# Mutating a minibinder against a DUF2642 protein

Our target was a DUF2642 domain-containing protein from Saccharibacillus.

Target sequence: MELEEQQVMKVQAHLQRIFTNGYFVVIRVHSSDELFVGQITELDLNGGKLTIGRWGELKQLEIEDISSTEVPGHEE

Starting binder: SRERVEEILAEIDEAIRTIEEEFVLPDNLLKVDLQLKGDAKKALADFKNNGASPELEYQIQGYLDLLRFVIREAQ

This is the structural model for those sequences.
């Protein structure tokens, strides 16, 4: 599903909050069943990319590929 | 505080045991569980070497939250 302009702004604000606060997050992507778990260490909203990881293991993700984000313990 | 860190570490141990005894995890959750066990071991070592800190407390609360996520997803 292509993000509409308002949904894009809400997703960007959500990712920014996660990044700024250093929350642990679970990220799912459209392209695989793999779960990406960690903290957002880099957020490039203009480039449409983020880096997630912990303990030095880093993975770059395309923001357009993200299907969901969950912050365990903070979103409920 | 030291007491809060010890409480969270005990809850982590219980969550790890629950996962091992009560669930057969699919591969994506198994990978997450294995990483969290490693993280918990490192956090326990850090606690024993350096004591409690706000940074450690935040990290282990995050690990506990993620272990609880694994349990929810495995049901």
């Amino acid at each position: 599903m292509e993000l509409e302009e308002q949904q894009v702004m809400k997703v960007q604000a959500h990712l920014q909050r996660i990044f700024t606060n250093g929350y642990f997050v679970v990220i799912r992507v459209h392209s695989s069943d793999e779960l990406f778990v960690g903290q957002i260490t880099e957020l490039d909203l203009n480039g449409g990319k983020l880096t997630i990881g912990r303990w030095g293991e880093l993975k770059q993700l395309e923001i357009e590929d993200i299907s969901s984000t969950e912050v365990p313990g903070h979103e409920e | 505080s030291r007491e809060r860190v010890e409480e969270i570490l005990a809850e982590i141990d219980e969550a790890i045991r629950t996962i091992e005894e009560e669930f057969v995890l699919p591969d994506n959750l198994l990978k997450v569980d294995l990483q969290l066990k490693g993280d918990a071991k490192k956090a326990l070592a850090d606690f024993k070497n350096n004591g409690a800190s706000p940074e450690l407390e935040y990290q282990i609360q995050g690990y506990l939250d993620l272990l609880r996520f694994v349990i929810r997803e495995a049901q």

Every structure and binding effect described here was computed, and none was measured.

## 1. Q35D

We begin on the binder's second helix with Q35D, which was predicted to bind far better than the starting design. The glutamine had made a hydrogen bond to the target's R54. The aspartate lay against that arginine and formed a salt bridge, so pairing opposite charges plausibly helped here. This became the best design so far.

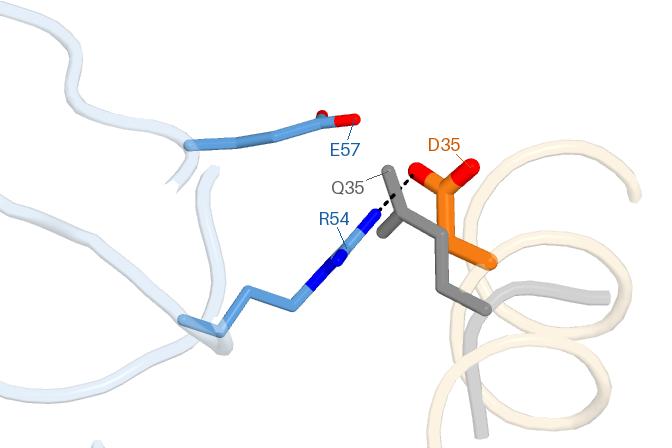
Q35D with the target's R54 and E57; close-ups show the old side chain in gray, the new in orange and target residues in blue. Each close-up shows one of several predicted models, with close polar atoms joined by dashes; the text goes by what most predictions agree on, which may be fewer bonds.

## 2. K42R/A43F/D65P

Next came K42R/A43F/D65P, which ranked worse and was dropped. Binder positions 42 and 43 still touched the target's W55, and position 65 still met its P72. Elsewhere, the binder's Y58 gained a hydrogen bond to the target's N21 backbone but left F24, while the binder's Q59 and Y63 lost W55. A proline may have distorted the third helix, though we cannot blame any one mutation.

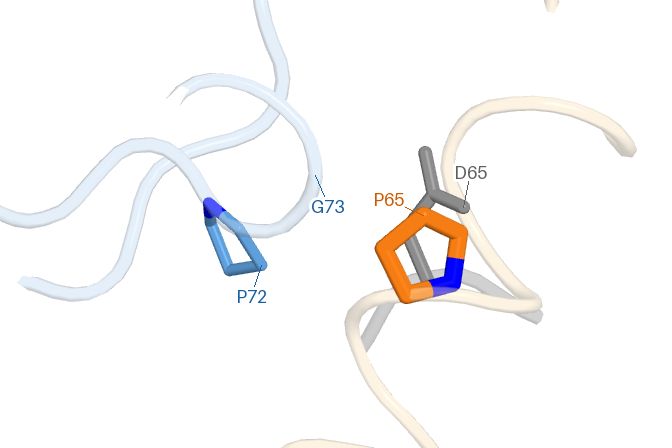
D65P with the target's P72 and G73.

## 3. F69I

On the third helix, F69I was predicted to weaken binding greatly. The phenylalanine had spread across the target's V26, L35, E70 and P72, whereas isoleucine reached only V26 and P72. The binder's N28 and L29 also slipped off the target's L35, and its Y58 off G22. This patch seemed to suit a broad, flat ring, and we kept F69.

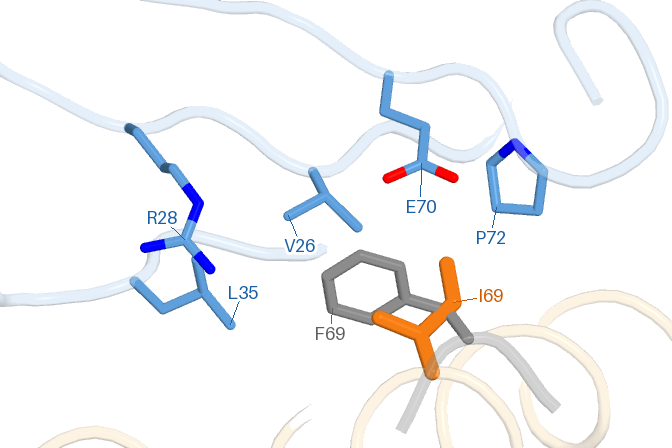
F69I with the target's V26, R28, L35, E70 and P72.

## 4. Y58T

Earlier in the same helix, Y58T ranked far worse. Tyrosine had rested on the target's G22 and F24 and hydrogen-bonded to the G22 backbone, which glycine leaves accessible. Threonine made no lasting contact. It has a hydroxyl too, but was probably too short to deliver it, so Y58 stayed.

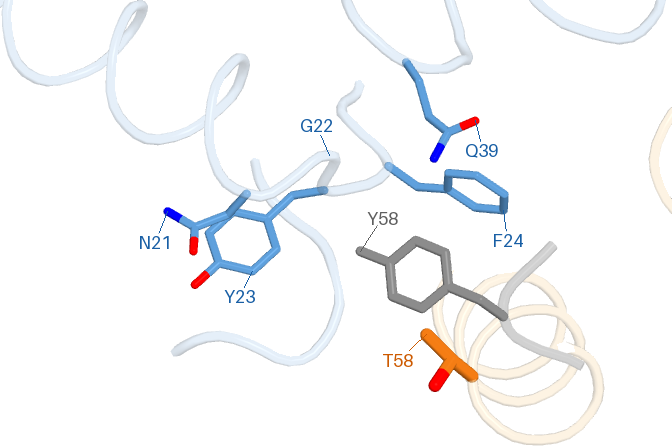
Y58T with the target's N21, G22, Y23, F24 and Q39.

## 5. N28L

Back on the second helix, N28L was predicted to diminish binding. Asparagine had touched the target's L35 and hydrogen-bonded to its D33 backbone. Leucine lay against E34 and L35 but could not make that bond, and the binder's L29 lost touch with L35. The polar anchor was apparently worth more than extra hydrophobic surface, and we kept it.

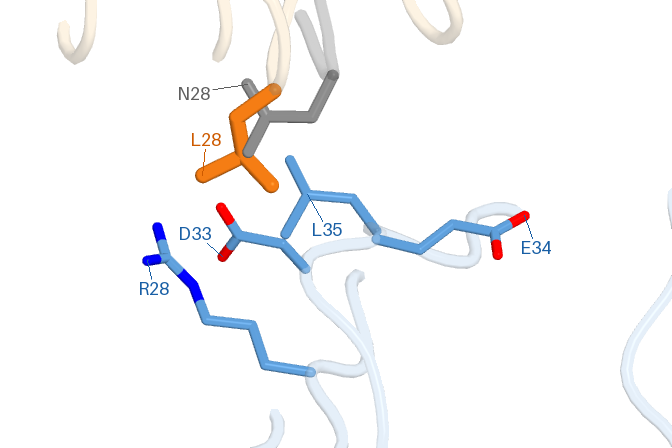
N28L with the target's R28, D33, E34 and L35.

## 6. K42F

The K42F candidate ranked about level with the best design so far. Lysine and phenylalanine both leaned on the target's W55. Perhaps lysine's long carbon chain already supplied what a ring could offer there. We stayed with K42.

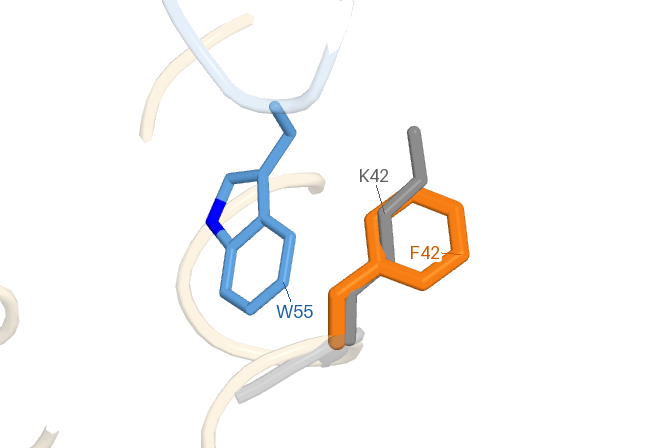
K42F with the target's W55.

## 7. L29A/D39H/D46S

The combination L29A/D39H/D46S was computed to be highly unfavorable. Beforehand, the binder's L29 had touched the target's L35, D39 had formed a salt bridge with R54, and D46 had grazed W55. The candidate could not be placed reliably on the target, so its contacts were unknown. Losing hydrophobic bulk or the charge pair could each have mattered, and none of the three mutations was kept.

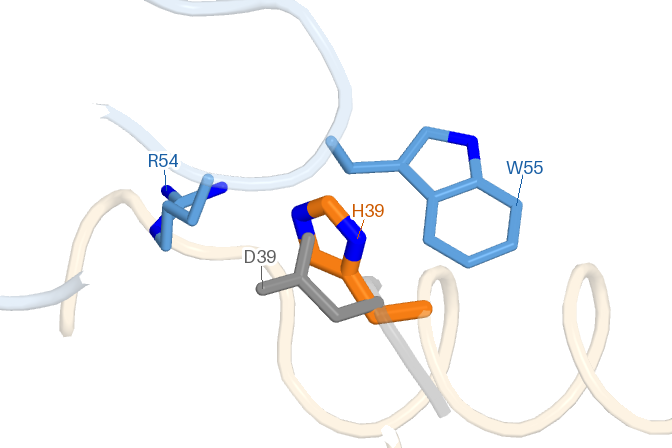
D39H with the target's R54 and W55, the candidate overlaid on the earlier design's pose.

## 8. E6A

Over on the first helix, E6A left predicted binding essentially unchanged. Neither side chain made a steady contact with the target, which fit that result. We did not carry it forward.

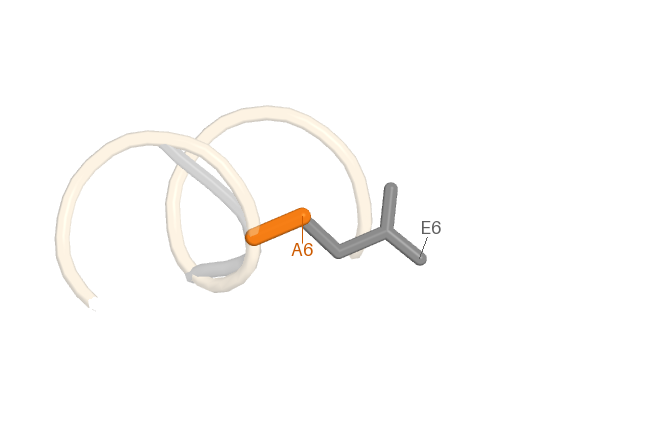
E6A, with no target residue near enough to draw.

## 9. Y58A

Returning to the third helix, Y58A was predicted to bind far worse. Alanine gave up both the hydrogen bond to the target's G22 backbone and the contacts with G22 and F24. The binder's Q59 and Y63 also came away from the target's W55, although D39 gained a hydrogen bond to it. The tyrosine may have helped seat its neighbors, and it remained.

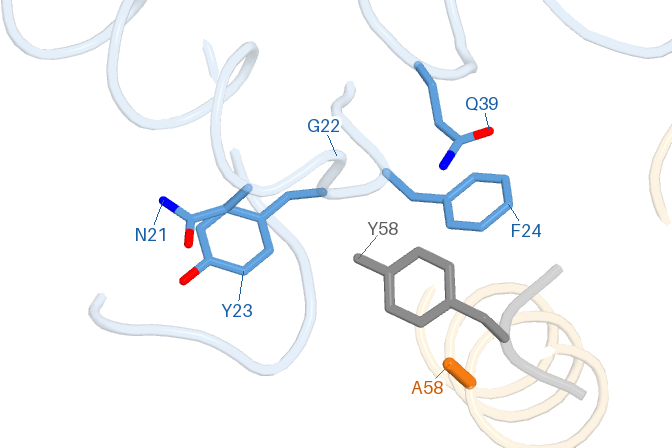
Y58A with the target's N21, G22, Y23, F24 and Q39.

## 10. Y58Q

What about Y58Q? It ranked far worse and was set aside. Glutamine is longer than threonine and can form hydrogen bonds, yet it found no stable hold on the target's G22 or F24. Taken together, the replacements suggested that this site favored tyrosine's combination of reach, rigid ring and polar tip.

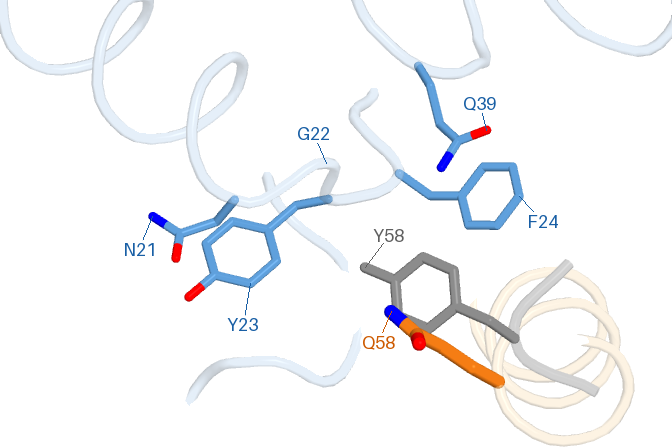
Y58Q with the target's N21, G22, Y23, F24 and Q39.

## 11. F69L

The mutation F69L was predicted to diminish binding sharply. Where phenylalanine had covered the target's V26, L35, E70 and P72, the leucine candidate gave no trustworthy binding arrangement. As with isoleucine, being hydrophobic was apparently not enough, and F69 stayed.

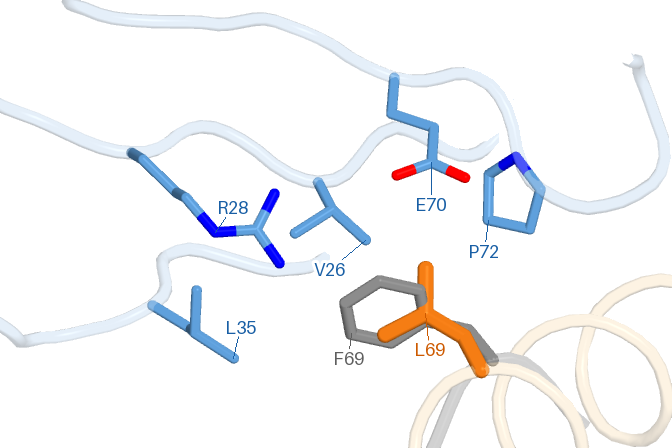
F69L with the target's V26, R28, L35, E70 and P72.

## 12. E3M

Near the binder's N-terminus, E3M was predicted to boost binding. Neither glutamate nor methionine held a steady contact with the target, so the contacts did not explain the gain. This candidate, now carrying Q35D/E3M, became the best design so far.

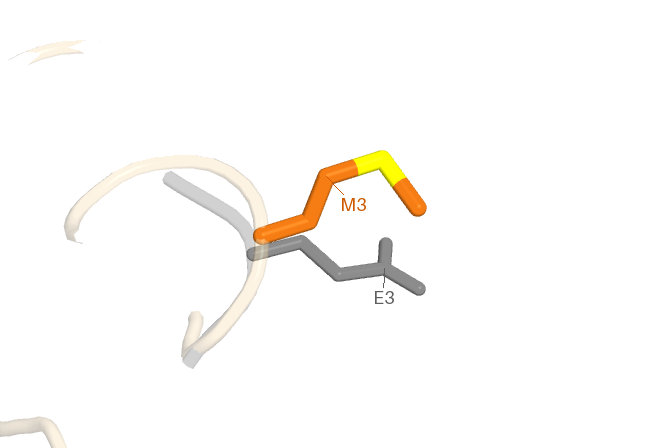
E3M, with no target residue near enough to draw.

## 13. N28L/L29I/E73A

We then came to N28L/L29I/E73A, which ranked far worse and was discarded. The binder's N28 had bonded to the target's D33 backbone, and both N28 and L29 had touched its L35. The binder's E73 had paired with the target's R28 while sitting near the like-charged E70. No dependable pose emerged for the candidate. N28L had been unfavorable alone, but we could not divide this larger loss among the mutations.

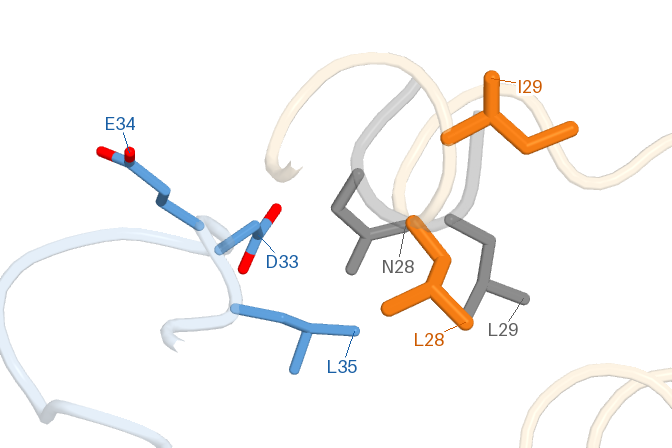
N28L/L29I with the target's D33, E34 and L35, the candidate overlaid on the earlier design's pose.

## 14. R68N

On the third helix, R68N was computed to be roughly neutral. Neither residue engaged the target consistently. The binder's R72 gained a salt bridge with the target's E76, and the binder's D35 no longer sat close to the target's like-charged E57. Those shifts brought no clear benefit, so R68 remained.

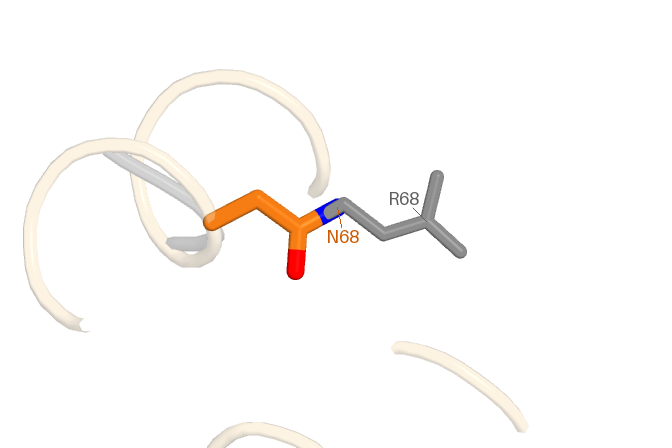
R68N, with no target residue near enough to draw.

## 15. D33H/D35Q/L44E

On the second helix, D33H/D35Q/L44E was predicted to strengthen binding. Binder positions 33 and 44 had no regular target contact before or after. Restoring glutamine at 35 gave up the salt bridge with the target's R54, but kept a backbone hydrogen bond and close contact with it, and removed the like charge near the target's E57. The binder's L66 also gained contact with the target's F24.

Relief of repulsion may have offset the lost charge pair, but no mutation was tested alone here. The salt bridge from our first candidate was evidently dispensable in this setting. All three mutations joined the best design so far.

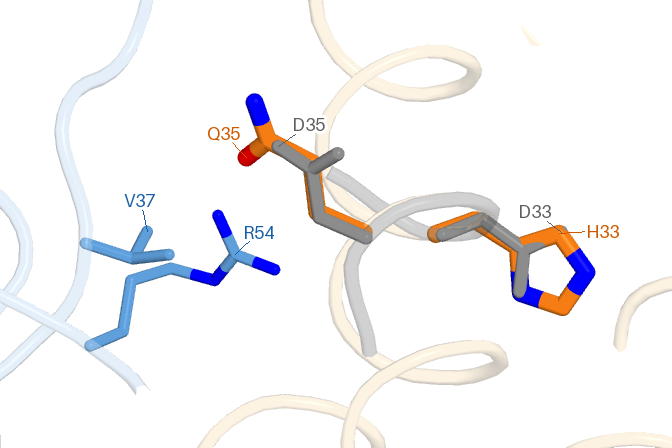
D35Q and D33H with the target's V37 and R54.

## 16. Q35E/Q59M/F69L

The candidate Q35E/Q59M/F69L was computed to be strongly unfavorable. The binder's E35 formed a salt bridge with the target's R54 but lost the backbone hydrogen bond. M59 added the target's F24 to the existing W55 contact, and L69 touched V26, E70 and P72, where F69 had by now been touching V26 and E70. The binder's D39 settled against R54, while L29 left the target's L35.

The contacts alone did not explain so large a drop. F69L was a reasonable suspect, given its earlier result, but its share was uncertain. We kept none of these mutations.

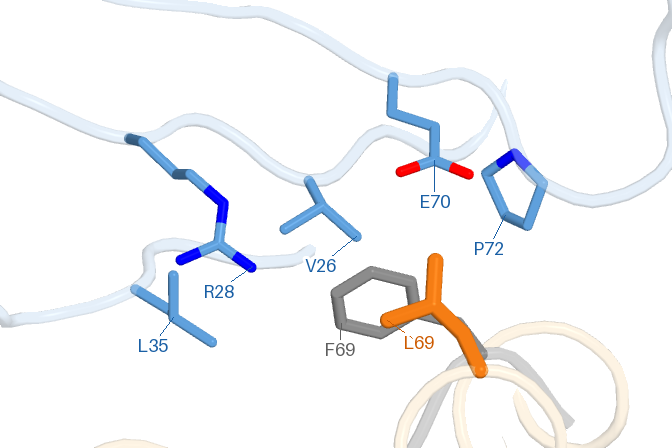
F69L with the target's V26, R28, L35, E70 and P72.

## What this target wants from a binder

The overall best was candidate 15, which differed from the start by E3M/D33H/L44E.

Final binder: SRMRVEEILAEIDEAIRTIEEEFVLPDNLLKVHLQLKGDAKKAEADFKNNGASPELEYQIQGYLDLLRFVIREAQ

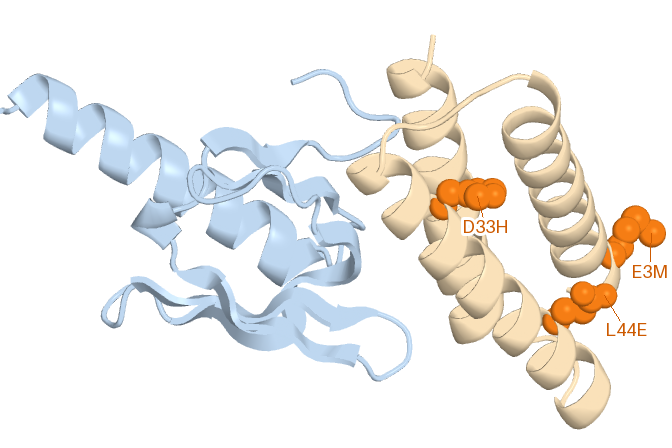
The final complex, with the target in pale blue, the binder in pale orange and side chains that differ from the start as orange spheres.

This design had a confidently modelled interface and was predicted to bind far better than the start. Notice that none of its remaining mutations steadily touched the target, so direct contacts did not account for that gain.

Above all, the predictions favored aromatic residues on the binder's third helix: tyrosine at 58 against the target's G22 and F24, and phenylalanine at 69 over V26 and E70. Between them, the binder's Y63 and L66, never mutated, covered F24, W55, V37 and P72.

On the second helix, they favored asparagine at 28 to bond with the target's D33 backbone. Position 35 suited a polar residue facing R54, either aspartate or, in the final setting, glutamine. Position 42 accepted lysine or phenylalanine against W55. The binder's K31, D39, R72 and E73 formed salt bridges with the target's E34, R54, E70 and R28, respectively, though none was tested alone.

The predictions argued against smaller, non-aromatic side chains at binder positions 58 and 69, and against trading N28's hydrogen bond for hydrophobic bulk. More tentatively, they discouraged proline in the third helix and disturbing L29 or D39.